The target was a DUF1735 domain-containing protein from Flavobacterium, and the sequence used may cover only one domain of it. The site comprised an extended strand, a neighbouring helical stretch with aromatic and acidic side chains, and the target's C-terminal end.

Target sequence: MKHRIYNRIILITTLVLCTFSCSSDLDFNQVEDFTAQPVVTTNLAYYEAKAPDFEAAGAGLNVYPYIANVDFLNTSFVEEDLIKAELYFRIKNTIARAYNYNITFLDVNNAPVKIINIPVGAYNGTEILEEKTVLFTSADVAILKSTTKMVFSITILPGPPLTASSPGRIEMSSSITAYFDVK

The starting design was a minibinder of 94 residues: SVEELVKILEKLEKQIEKLKNKKDKIDEIGLKSLRKLVKDFRKDVKKLEKKGDEKKIEELIQKAEEIATKMVTLIFSNLIGTDDVQVEVRFVPN

The two are predicted to dock like this:
Amino acid sequence: MKHRIYNRIILITTLVLCTFSCSSDLDFNQVEDFTAQPVVTTNLAYYEAKAPDFEAAGAGLNVYPYIANVDFLNTSFVEEDLIKAELYFRIKNTIARAYNYNITFLDVNNAPVKIINIPVGAYNGTEILEEKTVLFTSADVAILKSTTKMVFSITILPGPPLTASSPGRIEMSSSITAYFDVK
Amino acid sequence: SVEELVKILEKLEKQIEKLKNKKDKIDEIGLKSLRKLVKDFRKDVKKLEKKGDEKKIEELIQKAEEIATKMVTLIFSNLIGTDDVQVEVRFVPN
């Protein structure tokens, strides 16, 4: 108990001293250096569509973009303290057509800096579930720091026509977990 | 020790001041709530300085961690534009 209280106090005190404009006259023991490591999880994009929404896709490819603004990636807090992130994507499909999901990361000039592809199979009696986790560490974190937009695109692949009476839906949910090291 | 809790309080007060300077990006109701929590925390630290209750030290450390969590939550809720943000603050030694 006493040791645990001491460790917490040391960690908080070191953080305060680093940001309280400490005098350069103070010598700090390296044992008292510590970091706060916030972990922040939030939703990114959610998309849902039903089979009739794709009625016009009988013969061709239809692209349905959704743009997520990721302004929190353009703050000084992210620039200085972000050490890794995990992006999680989950797609559920009960529509009798196959799809490609593409997530395109765009920089400030709208140039692509990363593309993630998630193929999704056609419904065949059991709900199709696709999950993908993409980890950004070390040099990959720079990709996130340069990203201003994420474009989520559904490309419907060729298959049987969909009509106003066609059953089923597609659902995509996504989240980011960001890990920080604050000195 | 009580001295270290006083330093934590000063850090939290300084962080509140920094958030005030970025009011365009911070919900004013949330900021006002944080300022009250830090003010109440200041009162609790001052009481502990006079009484020296060792059991209260652990309680106040937990309060400080909760306030830090709420600060980070407020920052990201405003940046993202939603309250659906989950935050955990982890403290690790170097």

Its C-terminal strand ran antiparallel to the target's strand from Thr35 to Thr41, while its third helix lay against the target's Val40, Phe72, Phe77 and Phe180. All structures and all changes in binding described here came from computation, with no experimental measurement. Each candidate carried one mutation and was compared with the parent sequence, meaning the best design up to that point.

## Candidate 1: V92T

Val92, in the binder's strand, paired through its backbone with the target's Thr35 and rested its side chain on Gln37. With threonine there, predicted affinity was essentially unchanged, and the mutation was not kept. The binder moved on the target, but Thr92 preserved the backbone pairing and formed a hydrogen bond to Gln37. Both residues are β-branched and suit a strand, so the polar contact probably just substituted for the packing.

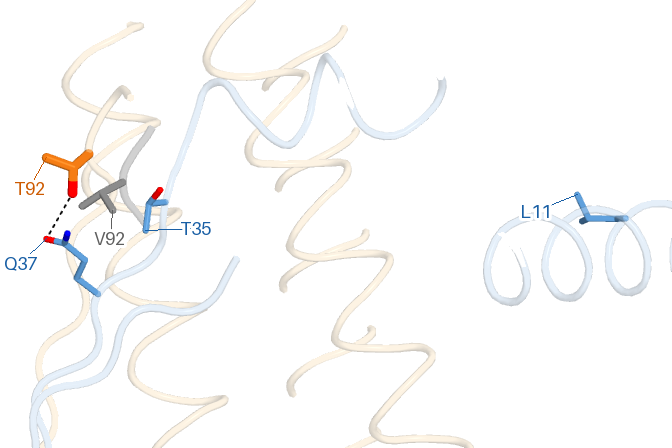
V92T near the target's Leu11, Thr35 and Gln37, with the old side chain gray, the new one orange and target residues blue. Each close-up shows one of several predicted models, with close polar atoms joined by dashes; the text counts only contacts that most of the models share.

## Candidate 2: F76R

The binder's Phe76, on the third helix, sat among the target's Val40, Phe72, Phe77 and Phe180. Predicted affinity fell when it became arginine, and the parent sequence stayed. The complex could not be modelled reliably, so the arginine's contacts were unknown. A charged group is costly to bury, which likely made it a poor match for this nonpolar patch.

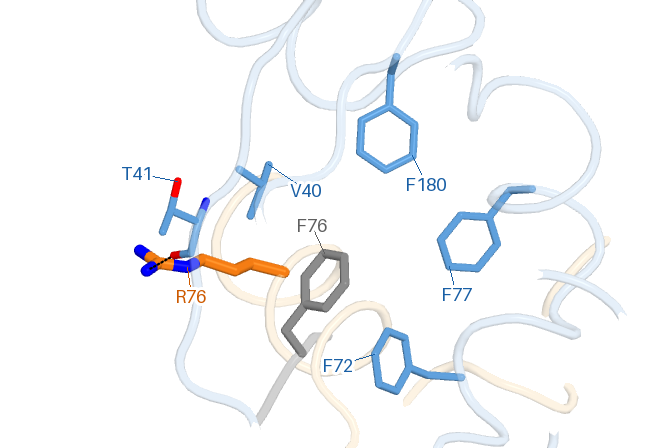
F76R with the target's Val40, Thr41, Phe72, Phe77 and Phe180.

## Candidate 3: V87L

Val87 projected from the binder's strand onto the target's Val40. Leucine decreased predicted affinity and was discarded. No dependable binding arrangement emerged. Since leucine is also hydrophobic, shape was the more plausible cause: it is longer and lacks the β-branch that favors an extended backbone.

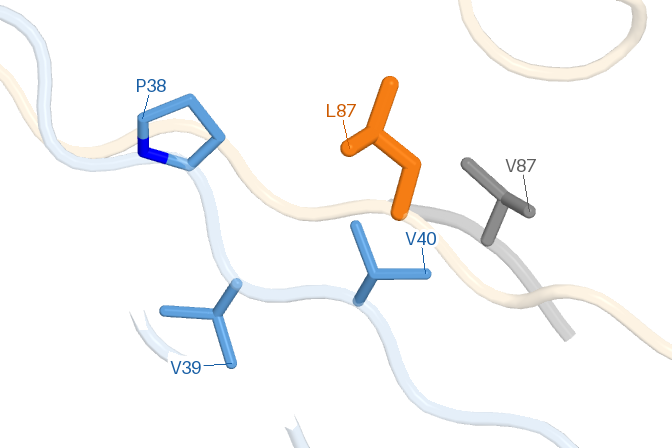
V87L beside the target's Pro38, Val39 and Val40.

## Candidate 4: N94Q

Asn94, the binder's C-terminal residue, lay against the target's Asp33 and hydrogen bonded to its backbone through both main chain and side chain. Changing it to glutamine raised predicted affinity, and this candidate became the parent sequence. In an adjusted binding position, Gln94 kept the main-chain bond, gave up the side-chain one, and packed against Thr35 as well as Asp33. The extra methylene may have let it cover more of the target at the end of the paired strands.

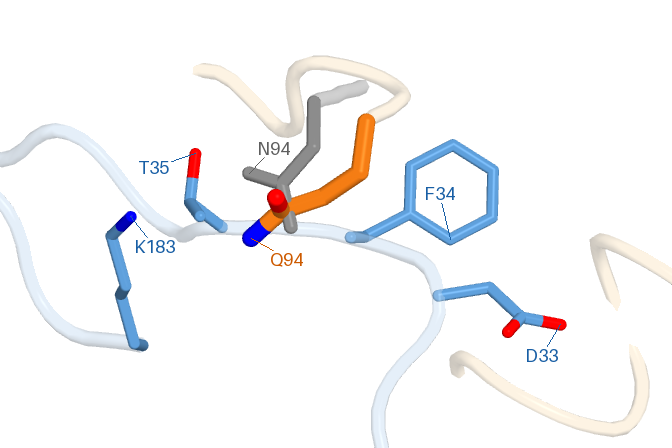
N94Q with the target's Asp33, Phe34, Thr35 and Lys183.

## Candidate 5: I80V

On the binder's third helix, Ile80 touched the target's Thr42 and Phe72. Predicted affinity held about level with valine, so isoleucine was retained. The binder settled differently, and the shorter side chain still reached Phe72 but no longer Thr42. This suggested that the contact with Thr42 contributed little.

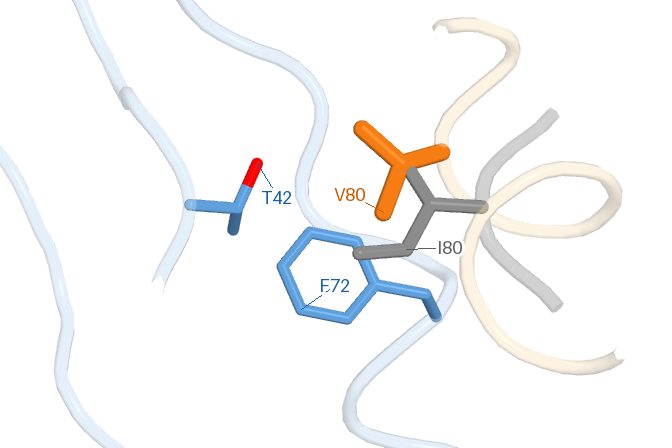
I80V next to the target's Thr42 and Phe72.

## Candidate 6: D44N

Asp44, on the binder's second helix, had no consistent contact with the target. Asparagine produced a large increase in predicted affinity and was carried forward alongside N94Q.

Asn44 did not engage the target either, but the binder repositioned and its N-terminal end made new contacts. Ser1 formed a backbone hydrogen bond with the target's Glu32, Leu5 packed against Phe34, and Glu4 came close to the like-charged Asp33. Removing a negative charge might have helped near an acidic site or altered how the helices sat together, though the contacts did not establish a cause.

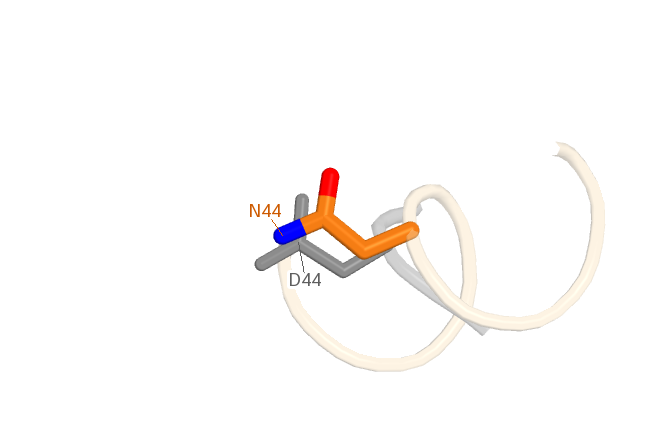
D44N, with the old binder laid onto the new pose and no target residue close enough to draw.

## Candidate 7: D53S

The binder's Asp53 lay in a loop and made no lasting contact with the target. Predicted affinity fell sharply with serine, and the mutation was dropped. Ser53 also stayed clear of the target, yet the binder shifted, and its Ser1, Glu4 and Leu5 lost their places beside the target's Glu32, Asp33 and Phe34. Removing negative charge was therefore not helpful everywhere. Aspartate often stabilizes a turn or the start of a helix, and it may have done so here.

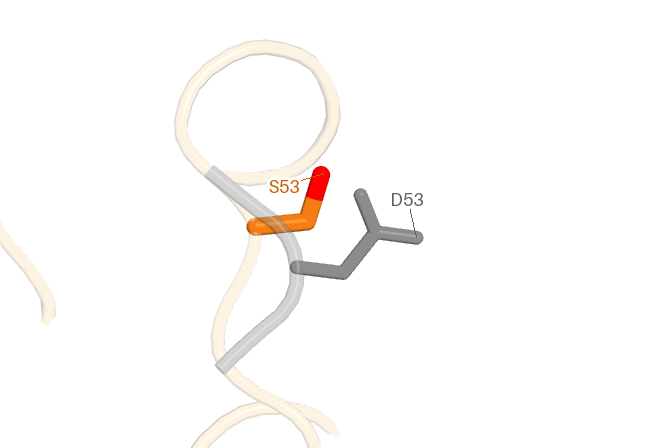
D53S, with the old binder laid onto the new pose and no target residue within drawing range.

## Candidate 8: L12Y

In the parent sequence, Leu12 on the binder's first helix contacted the target's Phe77 and Val182. Tyrosine made little difference to predicted affinity and was not adopted. Tyr12 kept the contact with Val182 and lost the one with Phe77. The position apparently had room for an aromatic ring but gained nothing from it.

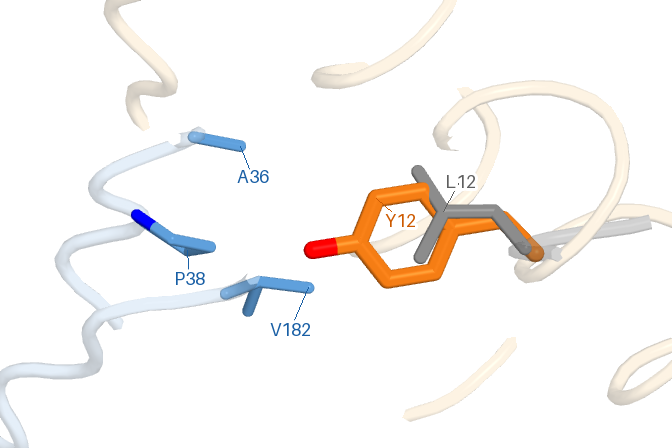
L12Y near the target's Ala36, Pro38 and Val182, with the old binder laid onto the new pose.

## Candidate 9: S1P

Ser1, at the binder's N-terminus, made backbone hydrogen bonds with the target's Val31 and Glu32. After the change to proline, predicted affinity remained about the same, as did the choice of parent sequence. Pro1 had no persistent contact with the target. Hydrogen bonds at a mobile, exposed chain end compete with water, which may explain why these were dispensable.

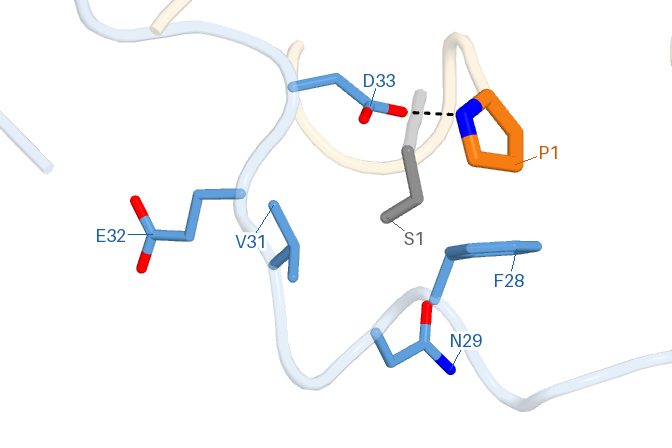
S1P with the target's Phe28, Asn29, Val31, Glu32 and Asp33.

## Candidate 10: K11Y

Lys11, on the binder's first helix, lay along the target's Val182 and hydrogen bonded to the backbone of Lys183. Tyrosine caused a steep decrease in predicted affinity and was rejected.

Tyr11 packed on the target's Ala36 and bonded to the backbone of Val182, while the binder's Lys18 took over the bond to Lys183. The binder moved, and its N-terminal residues came away from the target's Glu32, Asp33 and Phe34. A flexible, positively charged side chain probably suited the target's C-terminus better than a rigid ring in this arrangement.

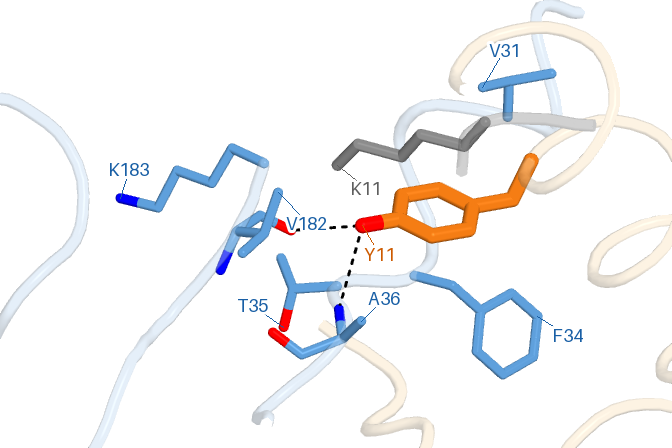
K11Y with the target's Val31, Phe34, Thr35, Ala36, Val182 and Lys183, the old binder laid onto the new pose.

## Candidate 11: F76D

The binder's Phe76 now packed against the target's Val40, Phe77, Val78 and Phe180. When aspartate replaced it, predicted affinity fell a long way, so phenylalanine stayed. The modelling gave no trustworthy complex. Together with F76R, this indicated that a charge of either sign was a poor substitute for the ring, presumably because the patch needed nonpolar cover.

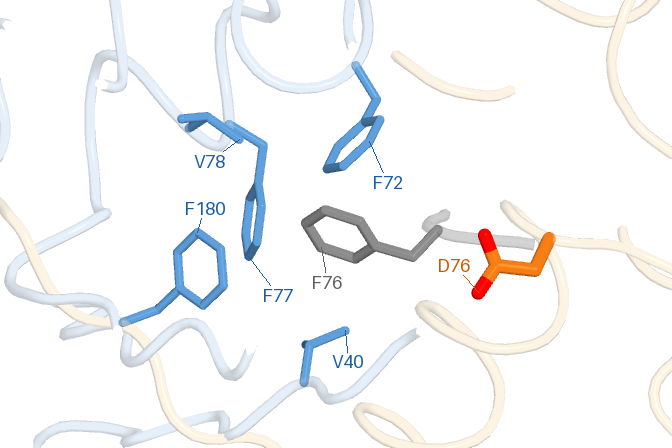
F76D with the target's Val40, Phe72, Phe77, Val78 and Phe180, the variant laid onto the earlier design's pose.

## Candidate 12: V89Q

Val89, midway along the binder's strand, rested on the target's Pro38. Predicted affinity decreased greatly with glutamine, and the mutation was set aside. The binder could not be placed with confidence. Proline's ring offers a nonpolar surface, so a longer, polar side chain likely packed poorly there and may also have loosened the strand.

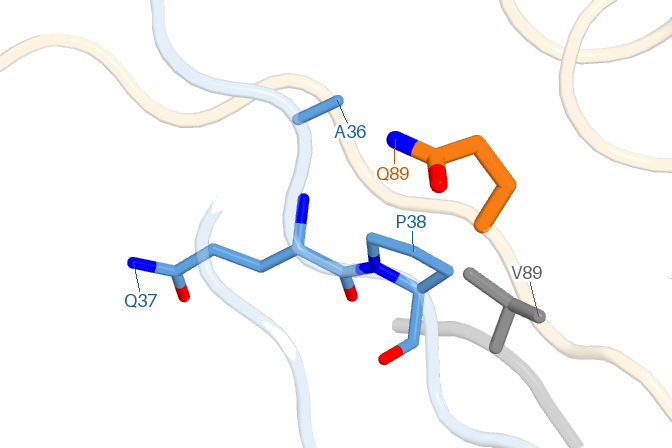
V89Q beside the target's Ala36, Gln37 and Pro38.

## Candidate 13: D84H

In the loop before the binder's strand, Asp84 hydrogen bonded to the target's Thr42 through its backbone and also bonded to Asn43. Histidine left predicted affinity roughly where it had been and was not taken up. His84 only grazed Thr41 and Thr42, while the binder's Gln15 gained a hydrogen bond to the backbone of the target's Phe77. The original bonds were either minor or offset by this new one.

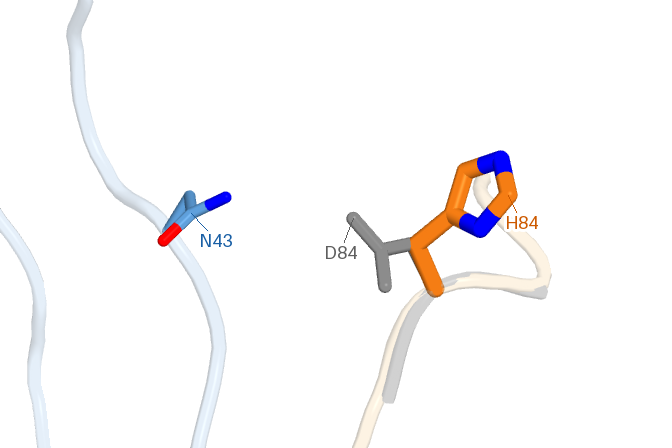
D84H near the target's Asn43.

## Candidate 14: E88L

The binder's Glu88 paired through its backbone with the target's Val39. No appreciable change in predicted affinity followed the switch to leucine, and glutamate remained. Leu88 made the same backbone bond. Neither side chain added a contact, which probably explained why such different chemistry was tolerated.

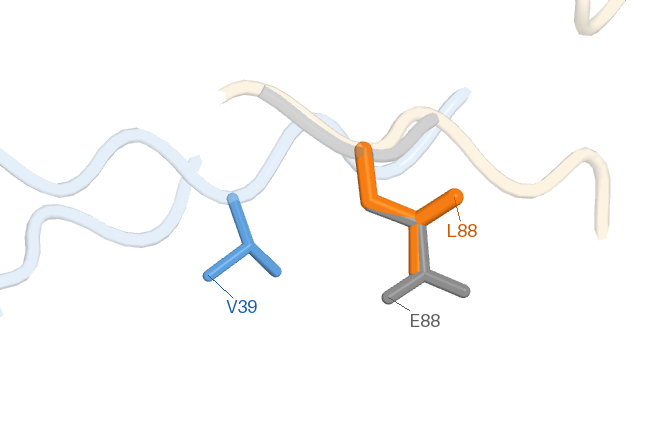
E88L opposite the target's Val39.

## Candidate 15: L31N

Leu31, on the binder's second helix, did not touch the target in any sustained way. With asparagine, predicted affinity rose, and the candidate became the parent sequence.

The binder took up a new position in which Asn31 hydrogen bonded to the target's Ser76 and Glu80 and packed against Phe77. The binder's Asp27 also reached Thr75 and bonded to Ser76, while its N-terminal contacts with the target's Glu32, Asp33 and Phe34 disappeared. An amide can bond to hydroxyl and carboxylate groups where leucine cannot, and this likely helped the second helix join the interface.

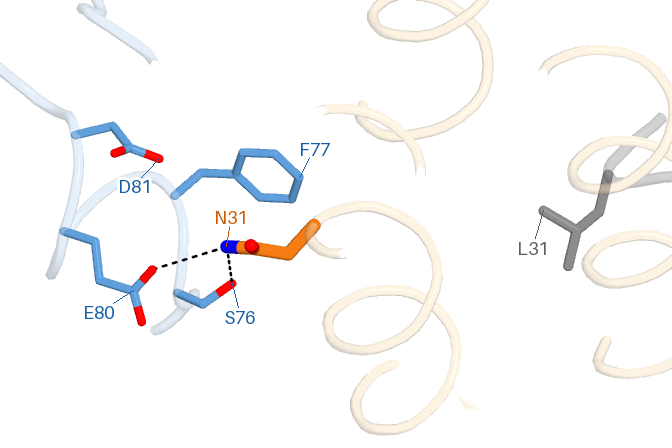
L31N with the target's Ser76, Phe77, Glu80 and Asp81, the old binder laid onto the new pose.

## The resulting design

The best design combined N94Q, D44N and L31N. Its predicted affinity was far higher than that of the starting design, and its interface was modelled with confidence.

Final sequence: SVEELVKILEKLEKQIEKLKNKKDKIDEIGNKSLRKLVKDFRKNVKKLEKKGDEKKIEELIQKAEEIATKMVTLIFSNLIGTDDVQVEVRFVPQ

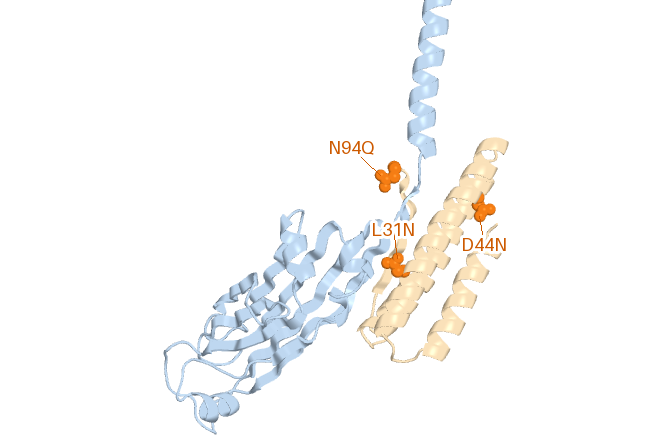
The whole final complex, with the target pale blue, the binder pale orange and the side chains that differ from the start as orange spheres.

## What the target wants from a binder

The predictions favored a binder strand paired with the target's Thr35 to Thr41, with compact hydrophobic side chains at binder positions 87 and 89 facing Val40 and Pro38. Valine served at both, whereas leucine at 87 and glutamine at 89 were disfavored. The nonpolar patch around the target's Val40, Phe77 and Phe180 favored phenylalanine at binder position 76 over either charge. Binder positions 80, 84, 88 and 92 tolerated the substitutions tried.

At the edges, the predictions favored neutral amides: binder Gln94 by the target's Asp33 and Thr35, and binder Asn31 by Ser76 and Glu80. In the final model, the binder's Arg35 also formed salt bridges with the target's Glu80 and Asp81, and its Phe41, Val45 and Ile61 packed around the target's Phe34, although none of these was tested by mutation.

The binder's first helix left the final interface, so the preference for lysine over tyrosine at position 11 may have belonged to the earlier arrangement. Away from the target, the predictions strongly favored Asn44 and the retention of Asp53, so positions without direct contacts could not be assumed safe to change.